User: What surface does this minibinder cover on its target, a lysozyme from Qipengyuania oceanensis?

Target: MPSAAMASAQFQDPTQVRVPASQILVSDQMKMALIEEEGMHHTVYADPVGYLTVGVGHLVIPKDNLKVGDRISQGRMALLLEQDLRIAEDAVVQLVGDLPLYQHEFDALVDLVFNVGAGNLSPEESPKLNRAIEVGDYEAIAEELAYHNAAGQKLKGLEYRSDRREKIFMEASYDNPRSQSEVTRT

Starting binder: SVRMRPKMSFTEFHELLKKFIEEKGASGDPKLQEVLSKVKALATSSLPDEELEEIIESIPGEENSPAFTVLVLLKTKAEDRRVEKRLAQ

Modelled complex:
């Protein structure tokens, strides 16, 4: 049997070493970044494409029993975010399978799922990303994280988000690029 | 296999909130400073997380304010701790 010290080392910290994605949950740093990127809205609205949205980027589904103009409580907002994060985490595990990840790499993939939806990350919809995952090419994965919105427009906010996601993946830097460019305005 | 939770301690969480509040220019907000102080106190306490719920209830819920961001993150932290306690049984 391994010594007590070696047995302790078997519980690996994903901030220090890559571990199977199934052992990782989204970090508090990434939750902060997601809230910054998605914003927070008490009132259900239709986004520019027509999807009903509320809370922290929550896509309204029929079981929510919500329509445009409805308001949700702070508690429901946090609950919906936690539920959406669990779904996104499971989607990342489905996407990468056995591929080992650092915490920050997992976090970036959660942001990708949150931003574009798991349905857009299938091998059919994202063949290059899935190929990079299959061969374990982390640099190729990072290149595929620059996803454009479904309308094909490159909005300034979307460009910043993809750049931020890539830096989280490659550099473990969660800095908000907007805060860095906005410091002089406050 | 059992999922590992991110291991951000309350000390680290306090620093994350402090950095966020400073970046948003909200360091002068006495309610947010009170929240930071209470979160820091929880980092040094062996008490249960019920006090976290009291902190959450004290934060104003104005949409898209720095205070509201802190509120939502604290609520998700409380949920993470409940999950951690169930997994530790």
């Amino acid at each position: 049997m391994p010594s007590a010290a070696m047995a302790s080392a078997q519980f690996q910290d994903p901030t220090q070493v890559r571990v199977p994605a199934s052992q990782i949950l989204v970090s508090d740093q990434m939750k902060m970044a997601l809230i910054e990127e998605e914003g927070m809205h008490h009132t259900v609205y239709a986004d520019p494409v027509g999807y009903l949205t509320v809370g922290v980027g929550h896509l309204v589904i029929p079981k929510d029993n919500l329509k445009v103009g409805d308001r949700i409580s702070q508690g429901r907002m946090a609950l919906l975010l936690e539920q959406d994060l669990r779904i996104a985490e499971d989607a990342v595990v489905q996407l990468v399978g056995d591929l080992p990840l650092y915490q920050h790499e997992f976090d970036a993939l959660v942001d990708l799922v949150f931003n574009v939806g798991a349905g857009n990350l299938s091998p059919e919809e994202s063949p290059k990303l899935n190929r990079a995952i299959e061969v374990g090419d982390y640099e190729a994965i990072a290149e595929e994280l620059a996803y454009h919105n479904a309308a094909g427009q490159k909005l300034k906010g979307l460009e910043y988000r993809s750049d931020r996601r890539e830096k989280i993946f490659m550099e473990a830097s969660y800095d908000n690029p907007r805060s860095q460019s906005e410091v002089t305005r406050t | 296999s059992v999922r590992m939770r991110p291991k951000m301690s309350f000390t680290e969480f306090h620093e994350l909130l402090k950095k966020f509040i400073e970046e948003k220019g909200a360091s002068g907000d006495p309610k947010l400073q009170e929240v930071l102080s209470k979160v820091k106190a929880l980092a040094t306490s062996s008490l249960p997380d019920e006090e976290l719920e009291e902190i959450i209830e004290s934060i104003p819920g104005e949409e898209n304010s720095p205070a509201f961001t802190v509120l939502v993150l604290l609520k998700t932290k409380a949920e993470d701790r409940r999950v951690e306690k169930r997994l530790a049984q």

Reply: It covers a largely helical face that includes the target's Met32, Ile35, Met40 and Met77, among charged residues such as Asp28, Lys31, Glu36 and Glu82. The structures and outcomes here are computed predictions, plausible but unverified by measurement. Each mutant is compared with the incumbent, the best design so far. Mutated residues always belong to the binder, and the partners named for them to the target.

User: What does Asn64→Arg do?

Reply: Asn64, in a loop, hydrogen bonds to the backbone of the target's Met40. The mutation is a predicted loss, and the model finds no reliable pose. Arginine may be too long to preserve that close polar contact.

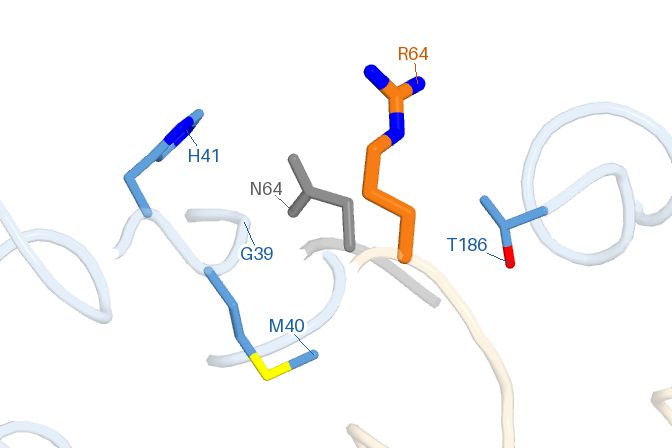
Asn64→Arg near the target's Met40 and His41, with the old side chain gray, the new one orange and target residues blue. Only one of the repeated predictions is pictured each time, with dashes for its possible hydrogen bonds; the text counts only contacts that most of the models share.

User: How about Phe20→Lys?

Reply: Phe20, in the first helix, rests against the target's Met32 and Glu36. The mutant is predicted to bind more weakly, with its placement uncertain. Lysine could in principle pair with Glu36, but a charge may sit poorly against Met32.

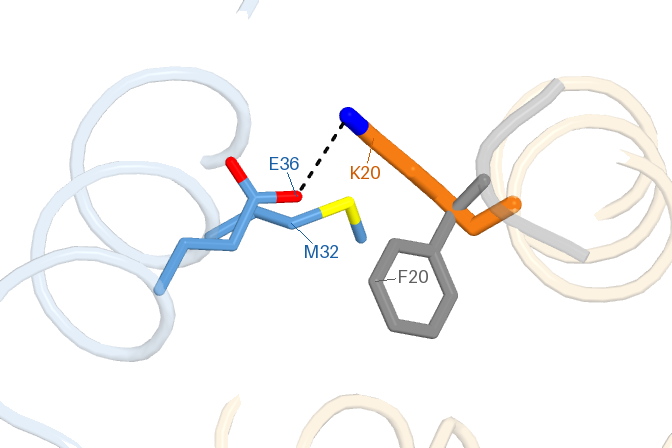
Phe20→Lys with the target's Met32 and Glu36.

User: And Phe20→Leu, which stays hydrophobic?

Reply: Replacing the same ring on Met32 and Glu36 with leucine is expected to hurt, and no clear pose emerges. Hydrophobicity alone seems insufficient, so shape may matter.

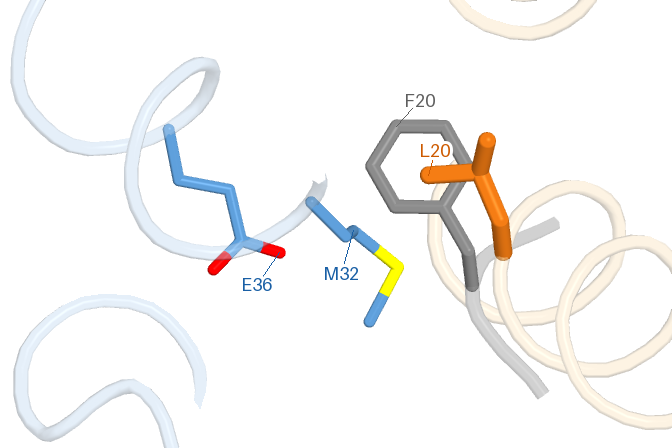
Phe20→Leu beside the target's Met32 and Glu36.

User: What happens with Leu17→Phe?

Reply: Leu17, also in the first helix, has no consistent contact with the target. The mutation is predicted to weaken binding and leaves the docking uncertain. Contacts don't explain this, though a larger ring might disturb the binder's own packing.

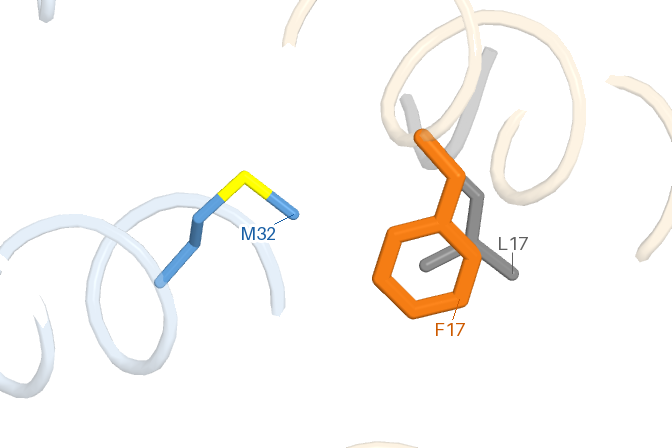
Leu17→Phe near the target's Met32.

User: What about its neighbor, with Leu16→Arg?

Reply: Leu16 lies against the target's Asp28, Gln29 and Met32. Arginine is a predicted loss, without a dependable pose. Despite the nearby acid, nonpolar cover for Met32 probably matters more than a possible salt bridge.

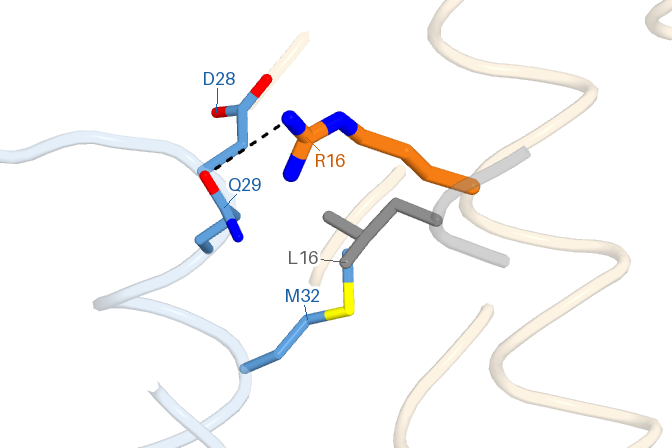
Leu16→Arg with the target's Asp28, Gln29 and Met32.

User: How does Leu73→Asn fare?

Reply: Leu73, in the fourth helix, touches the target's Lys31 and Met32. This mutant is predicted to bind more weakly and cannot be placed reliably. A short polar amide is likely a poor partner for methionine and the carbon chain of lysine.

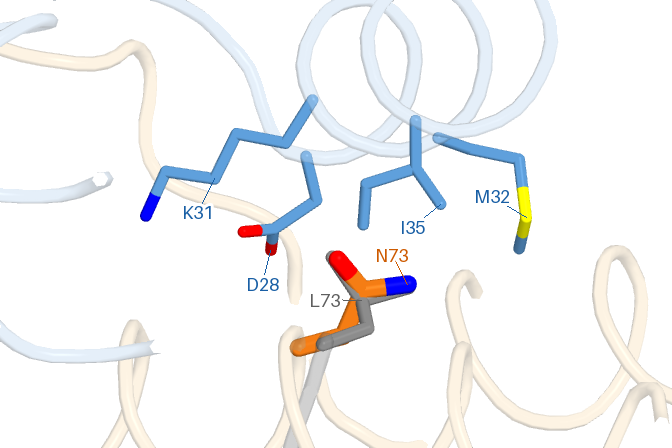
Leu73→Asn laid onto the earlier pose, with the target's Asp28, Lys31, Met32 and Ile35.

User: What does Phe20→Gln do?

Reply: In place of the ring on Met32 and Glu36, glutamine leaves predicted binding about the same, so the starting design remains the incumbent. Gln20 keeps only the Met32 contact. Elsewhere, the binder's Val72 gains the target's Ala78, while its Leu16 loses Asp28 and its Phe68 loses Met77. A ring is apparently not essential, but the contacts don't explain why glutamine is tolerated and leucine is not.

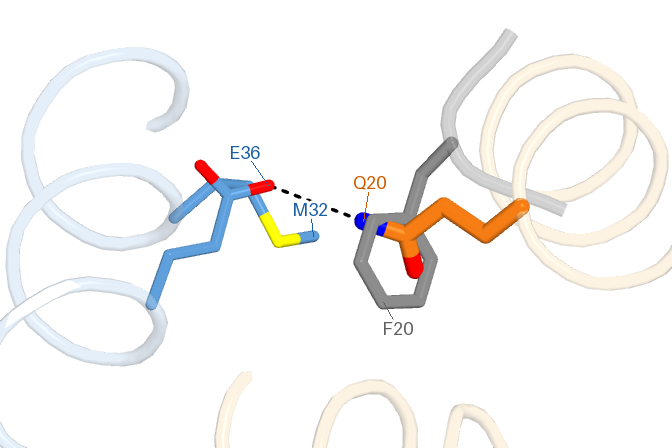
Phe20→Gln beside the target's Met32 and Glu36.

User: And Met8→Ala?

Reply: Met8, in a loop before the first helix, leans on the target's Asp28. The mutation is a large predicted gain, and this mutant becomes the incumbent. Ala8 makes no lasting target contact, so no new interaction accounts for it. Perhaps the bulky methionine hinders seating beside the charged aspartate.

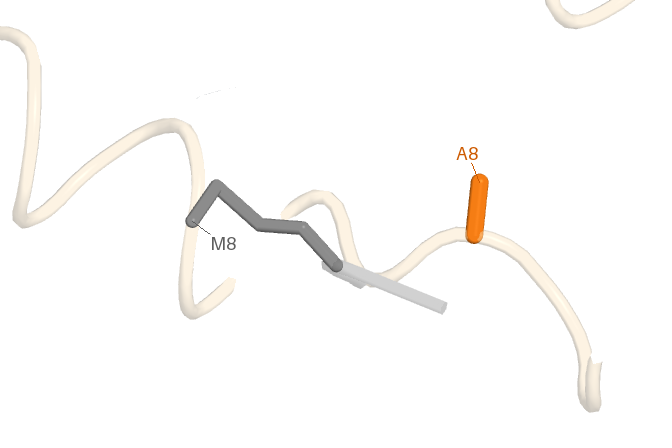
Met8→Ala, with the old binder laid onto the new pose and no target residue close enough to draw.

User: What about reversing a charge with Asp80→Lys?

Reply: Asp80, in the fourth helix, sits near the target's like-charged Asp28 and Glu82 but forms salt bridges with Lys31 and Arg86. The reversal is expected to hurt. Lys80 only grazes Leu25 and Val26, suggesting that the lost bridges outweigh any relief from repulsion.

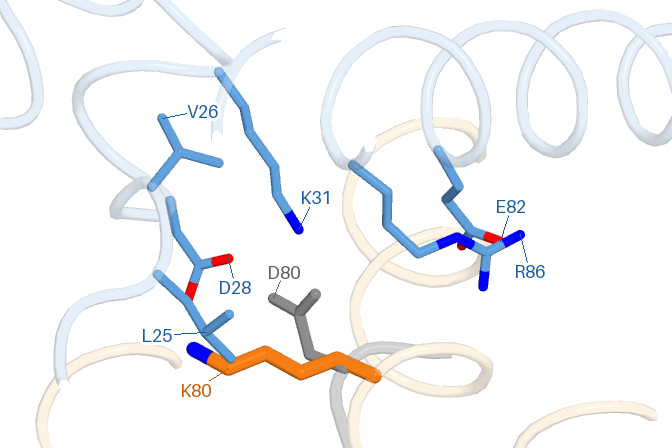
Asp80→Lys among the target's Leu25, Val26, Asp28, Lys31, Glu82 and Arg86.

User: How does Phe13→Asp turn out?

Reply: Phe13, in the first helix, touches the target's Asp28 in the incumbent. The mutant is predicted to bind far more weakly, with no credible pose. The two aspartates would probably repel, and losing the ring may also destabilize the binder.

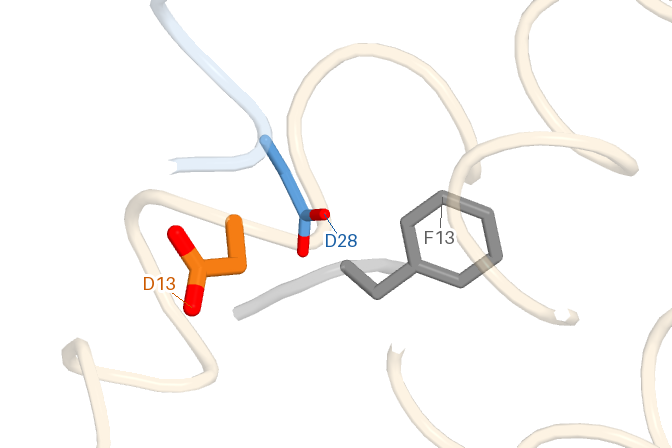
Phe13→Asp next to the target's Asp28.

User: What if Leu16→Glu comes with Glu79→Lys?

Reply: Leu16 covers the target's Asp28, Gln29 and Met32, while Glu79, in the fourth helix, touches Glu82. Together they give a large predicted loss and an unresolved pose. Neither mutation is isolated, but charge at position 16 is a plausible cause, given the arginine result and the nearby Asp28.

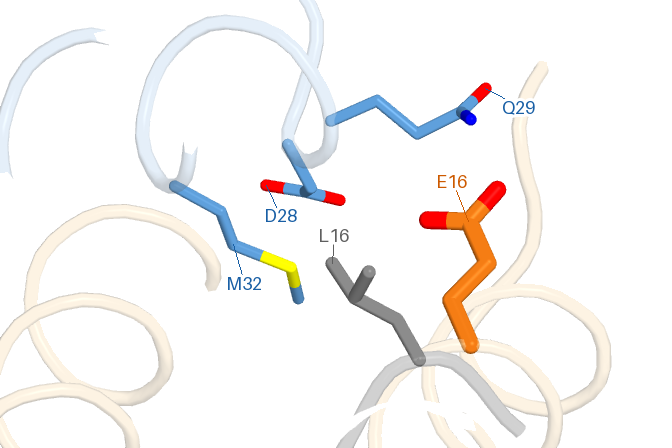
Leu16→Glu with the target's Asp28, Gln29 and Met32.

User: And Leu73→Ala with Thr76→Ser?

Reply: In this incumbent, Leu73 contacts the target's Lys31, Met32 and Ile35, and Thr76, a turn further along, contacts Lys31 and Glu82. The pair is predicted to weaken binding. Ala73 retains only Met32, while Ser76 hydrogen bonds to Lys31 and Glu82. Those bonds and some new contacts elsewhere may not repay the lost nonpolar packing, though the mutations' effects can't be separated.

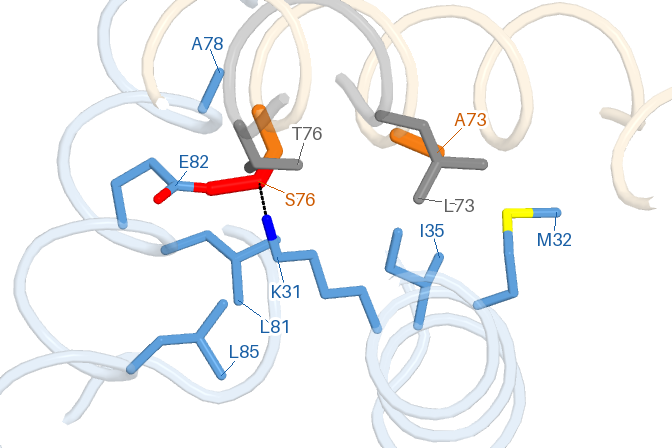
Leu73→Ala and Thr76→Ser with the target's Lys31, Met32, Ile35 and Glu82.

User: What do Glu23→Lys and Pro60→Ala do together?

Reply: Neither Glu23, in the first helix, nor Pro60, in the third, touches the target consistently. The mutant is predicted to bind more tightly and becomes the incumbent, keeping Ala8. Lys23 forms a salt bridge with the target's Glu36, Ala60 stays clear, and the binder's Thr69 picks up Met40. Charge pairing is a likely reason, but Pro60→Ala could also contribute.

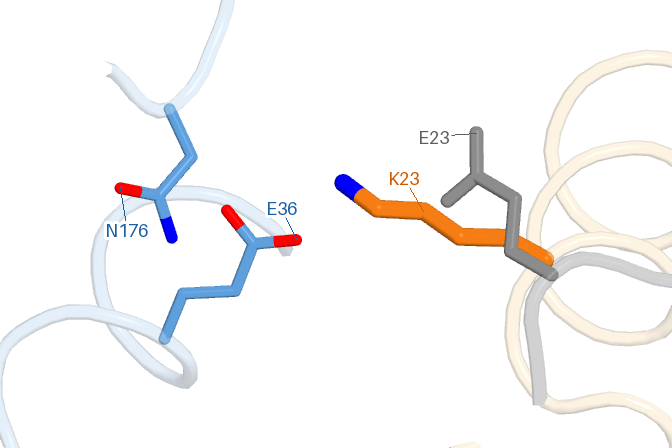
Glu23→Lys with the target's Glu36 and Asn176.

User: How about Phe20→His with Glu79→Met?

Reply: Phe20 now touches just the target's Met32, and Glu79 touches Glu82. Predicted binding is essentially unchanged, so the incumbent stays. His20 keeps Met32, and Met79 reaches Ala78, Leu79 and Glu82. The binder's Thr69 trades Met40 for Met32, its Thr76 loses Leu81, and its Gly61 loses a backbone hydrogen bond to Gln74. These changes may simply cancel.

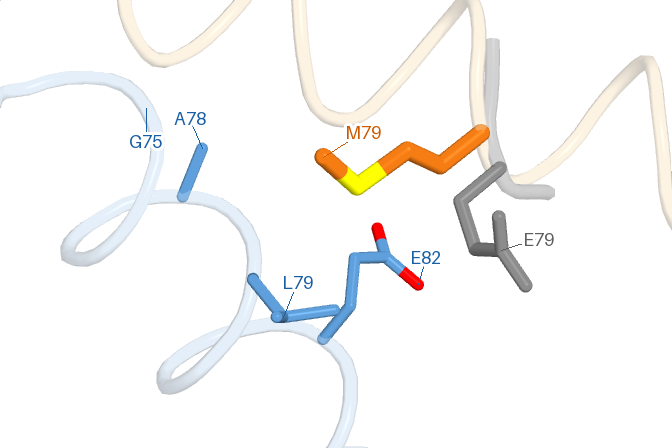
Glu79→Met with the target's Gly75, Ala78, Leu79 and Glu82.

User: What happens with Pro66→Val?

Reply: Pro66, near the start of the fourth helix, has no stable target contact. Valine is predicted to strengthen binding greatly, and this mutant takes over as incumbent. Val66 also stays off the target, but the pose shifts. The binder's Lys23 gains a salt bridge to Asp175, its Lys24 gains one to Glu36, and its Glu63 meets Gln74. Its Phe13 leaves Asp28, Leu16 leaves Gln29, and Gly61 loses its bond to Gln74. The effect seems indirect, perhaps because freeing the backbone from proline's ring lets the helix settle differently.

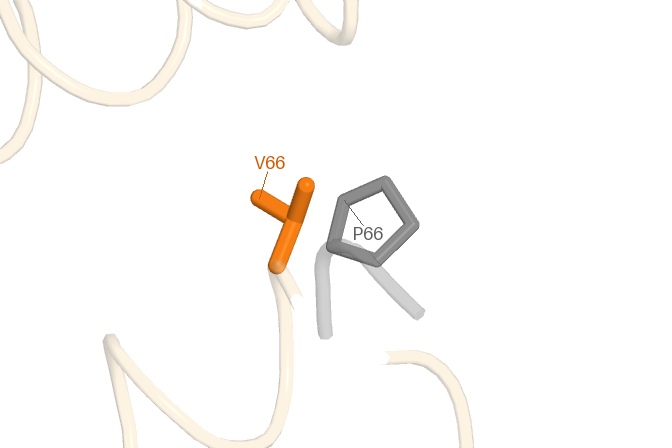
Pro66→Val, with no target residue close enough to draw.

User: And Phe68→Asp with Leu73→Arg?

Reply: Phe68, in the fourth helix, nestles among the target's Ile35, Met40, Val56, Gln74, Met77 and Ala78, while Leu73 lies on Asp28 and Met32. The result is a large predicted loss, with no trustworthy pose. Both mutations put charges against nonpolar surface, which is probably costly, but their shares are unknown.

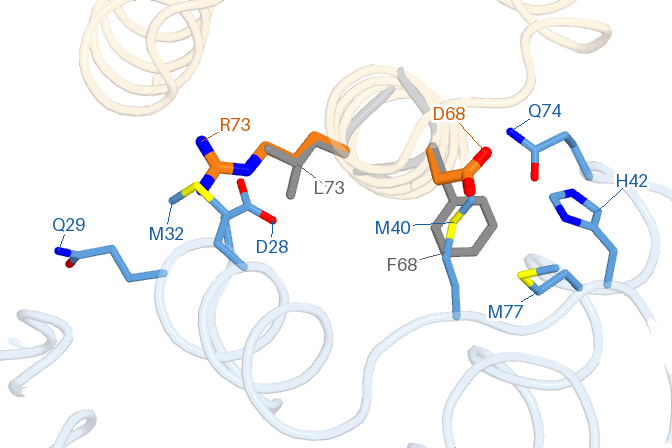
Phe68→Asp and Leu73→Arg laid onto the earlier pose, with the target's Asp28, Met32, Met40 and Met77.

User: What does Arg3→Pro do?

Reply: Arg3, in the opening loop, hydrogen bonds to the backbone of the target's Ser22, touches Gln23 and Leu25, and pairs with Asp90. Proline is expected to make little difference, and the incumbent stands. Pro3 keeps only Gln23 and Leu25, suggesting that arginine's polar bonds add little, perhaps because water competes for them.

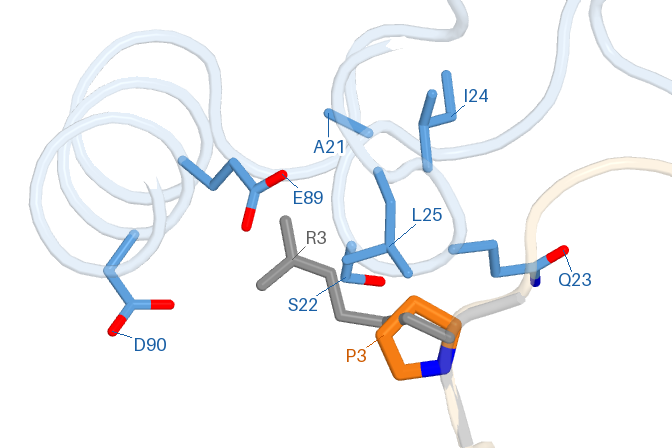
Arg3→Pro with the target's Ser22, Gln23, Leu25 and Asp90.

User: How about Arg3→Tyr with Val72→Arg?

Reply: Arg3 has those same contacts, and Val72, in the fourth helix, sits against the target's Ile35 and Leu81. The pair is expected to hurt badly, and the model cannot settle on a pose. Since position 3 tolerates proline, a long charged side chain at the nonpolar site of Val72 is the likelier cause, although tyrosine can't be excluded.

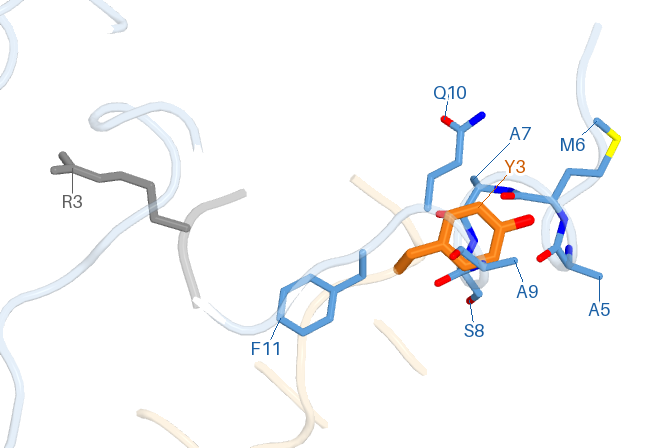
Arg3→Tyr laid onto the earlier pose, with the target's Ala5 through Phe11.

User: Which design comes out best overall?

Reply: The one carrying Met8→Ala, Glu23→Lys, Pro60→Ala and Pro66→Val. It is predicted to bind far more tightly than the start, and its modelled interface is confident.

Final binder: SVRMRPKASFTEFHELLKKFIEKKGASGDPKLQEVLSKVKALATSSLPDEELEEIIESIAGEENSVAFTVLVLLKTKAEDRRVEKRLAQ

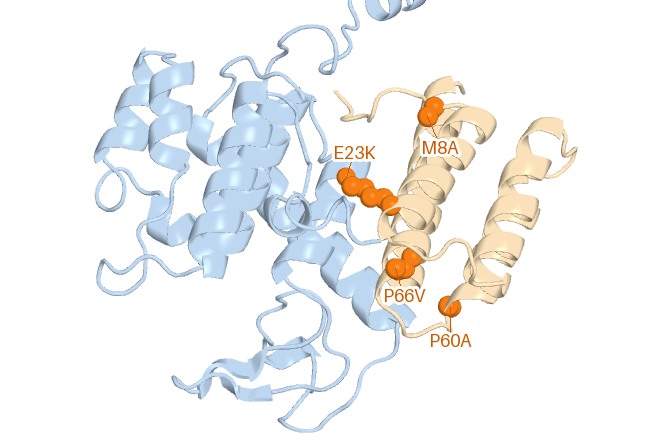
The final complex, with the target pale blue, the binder pale orange and side chains that differ from the start as orange spheres.

User: So what does this target want from a binder?

Reply: The predictions favor a nonpolar center. The binder's Phe68 sits among the target's Ile35, Met40, Val56 and Met77, its Val72 meets Ile35 and Leu81, and its Leu16 and Leu73 cover Met32. Its Phe20 also rests on Met32, where glutamine, and histidine in a paired mutant, appear tolerable, but leucine and lysine do not.

Around that center, they favor polar partners: the binder's Lys23 and Lys24 for the target's Asp175 and Glu36, its Glu63 for Arg71, and its Thr76 for Lys31. Binder position 3 seems less demanding. Without lasting target contact, alanine at 8 and valine at 66 bring the largest predicted gains.

They argue against charges in the nonpolar center, smaller or polar replacements for Leu73, and an acid at binder position 13. Extra bulk at 17, arginine at 64 and lysine at 80 are also best avoided.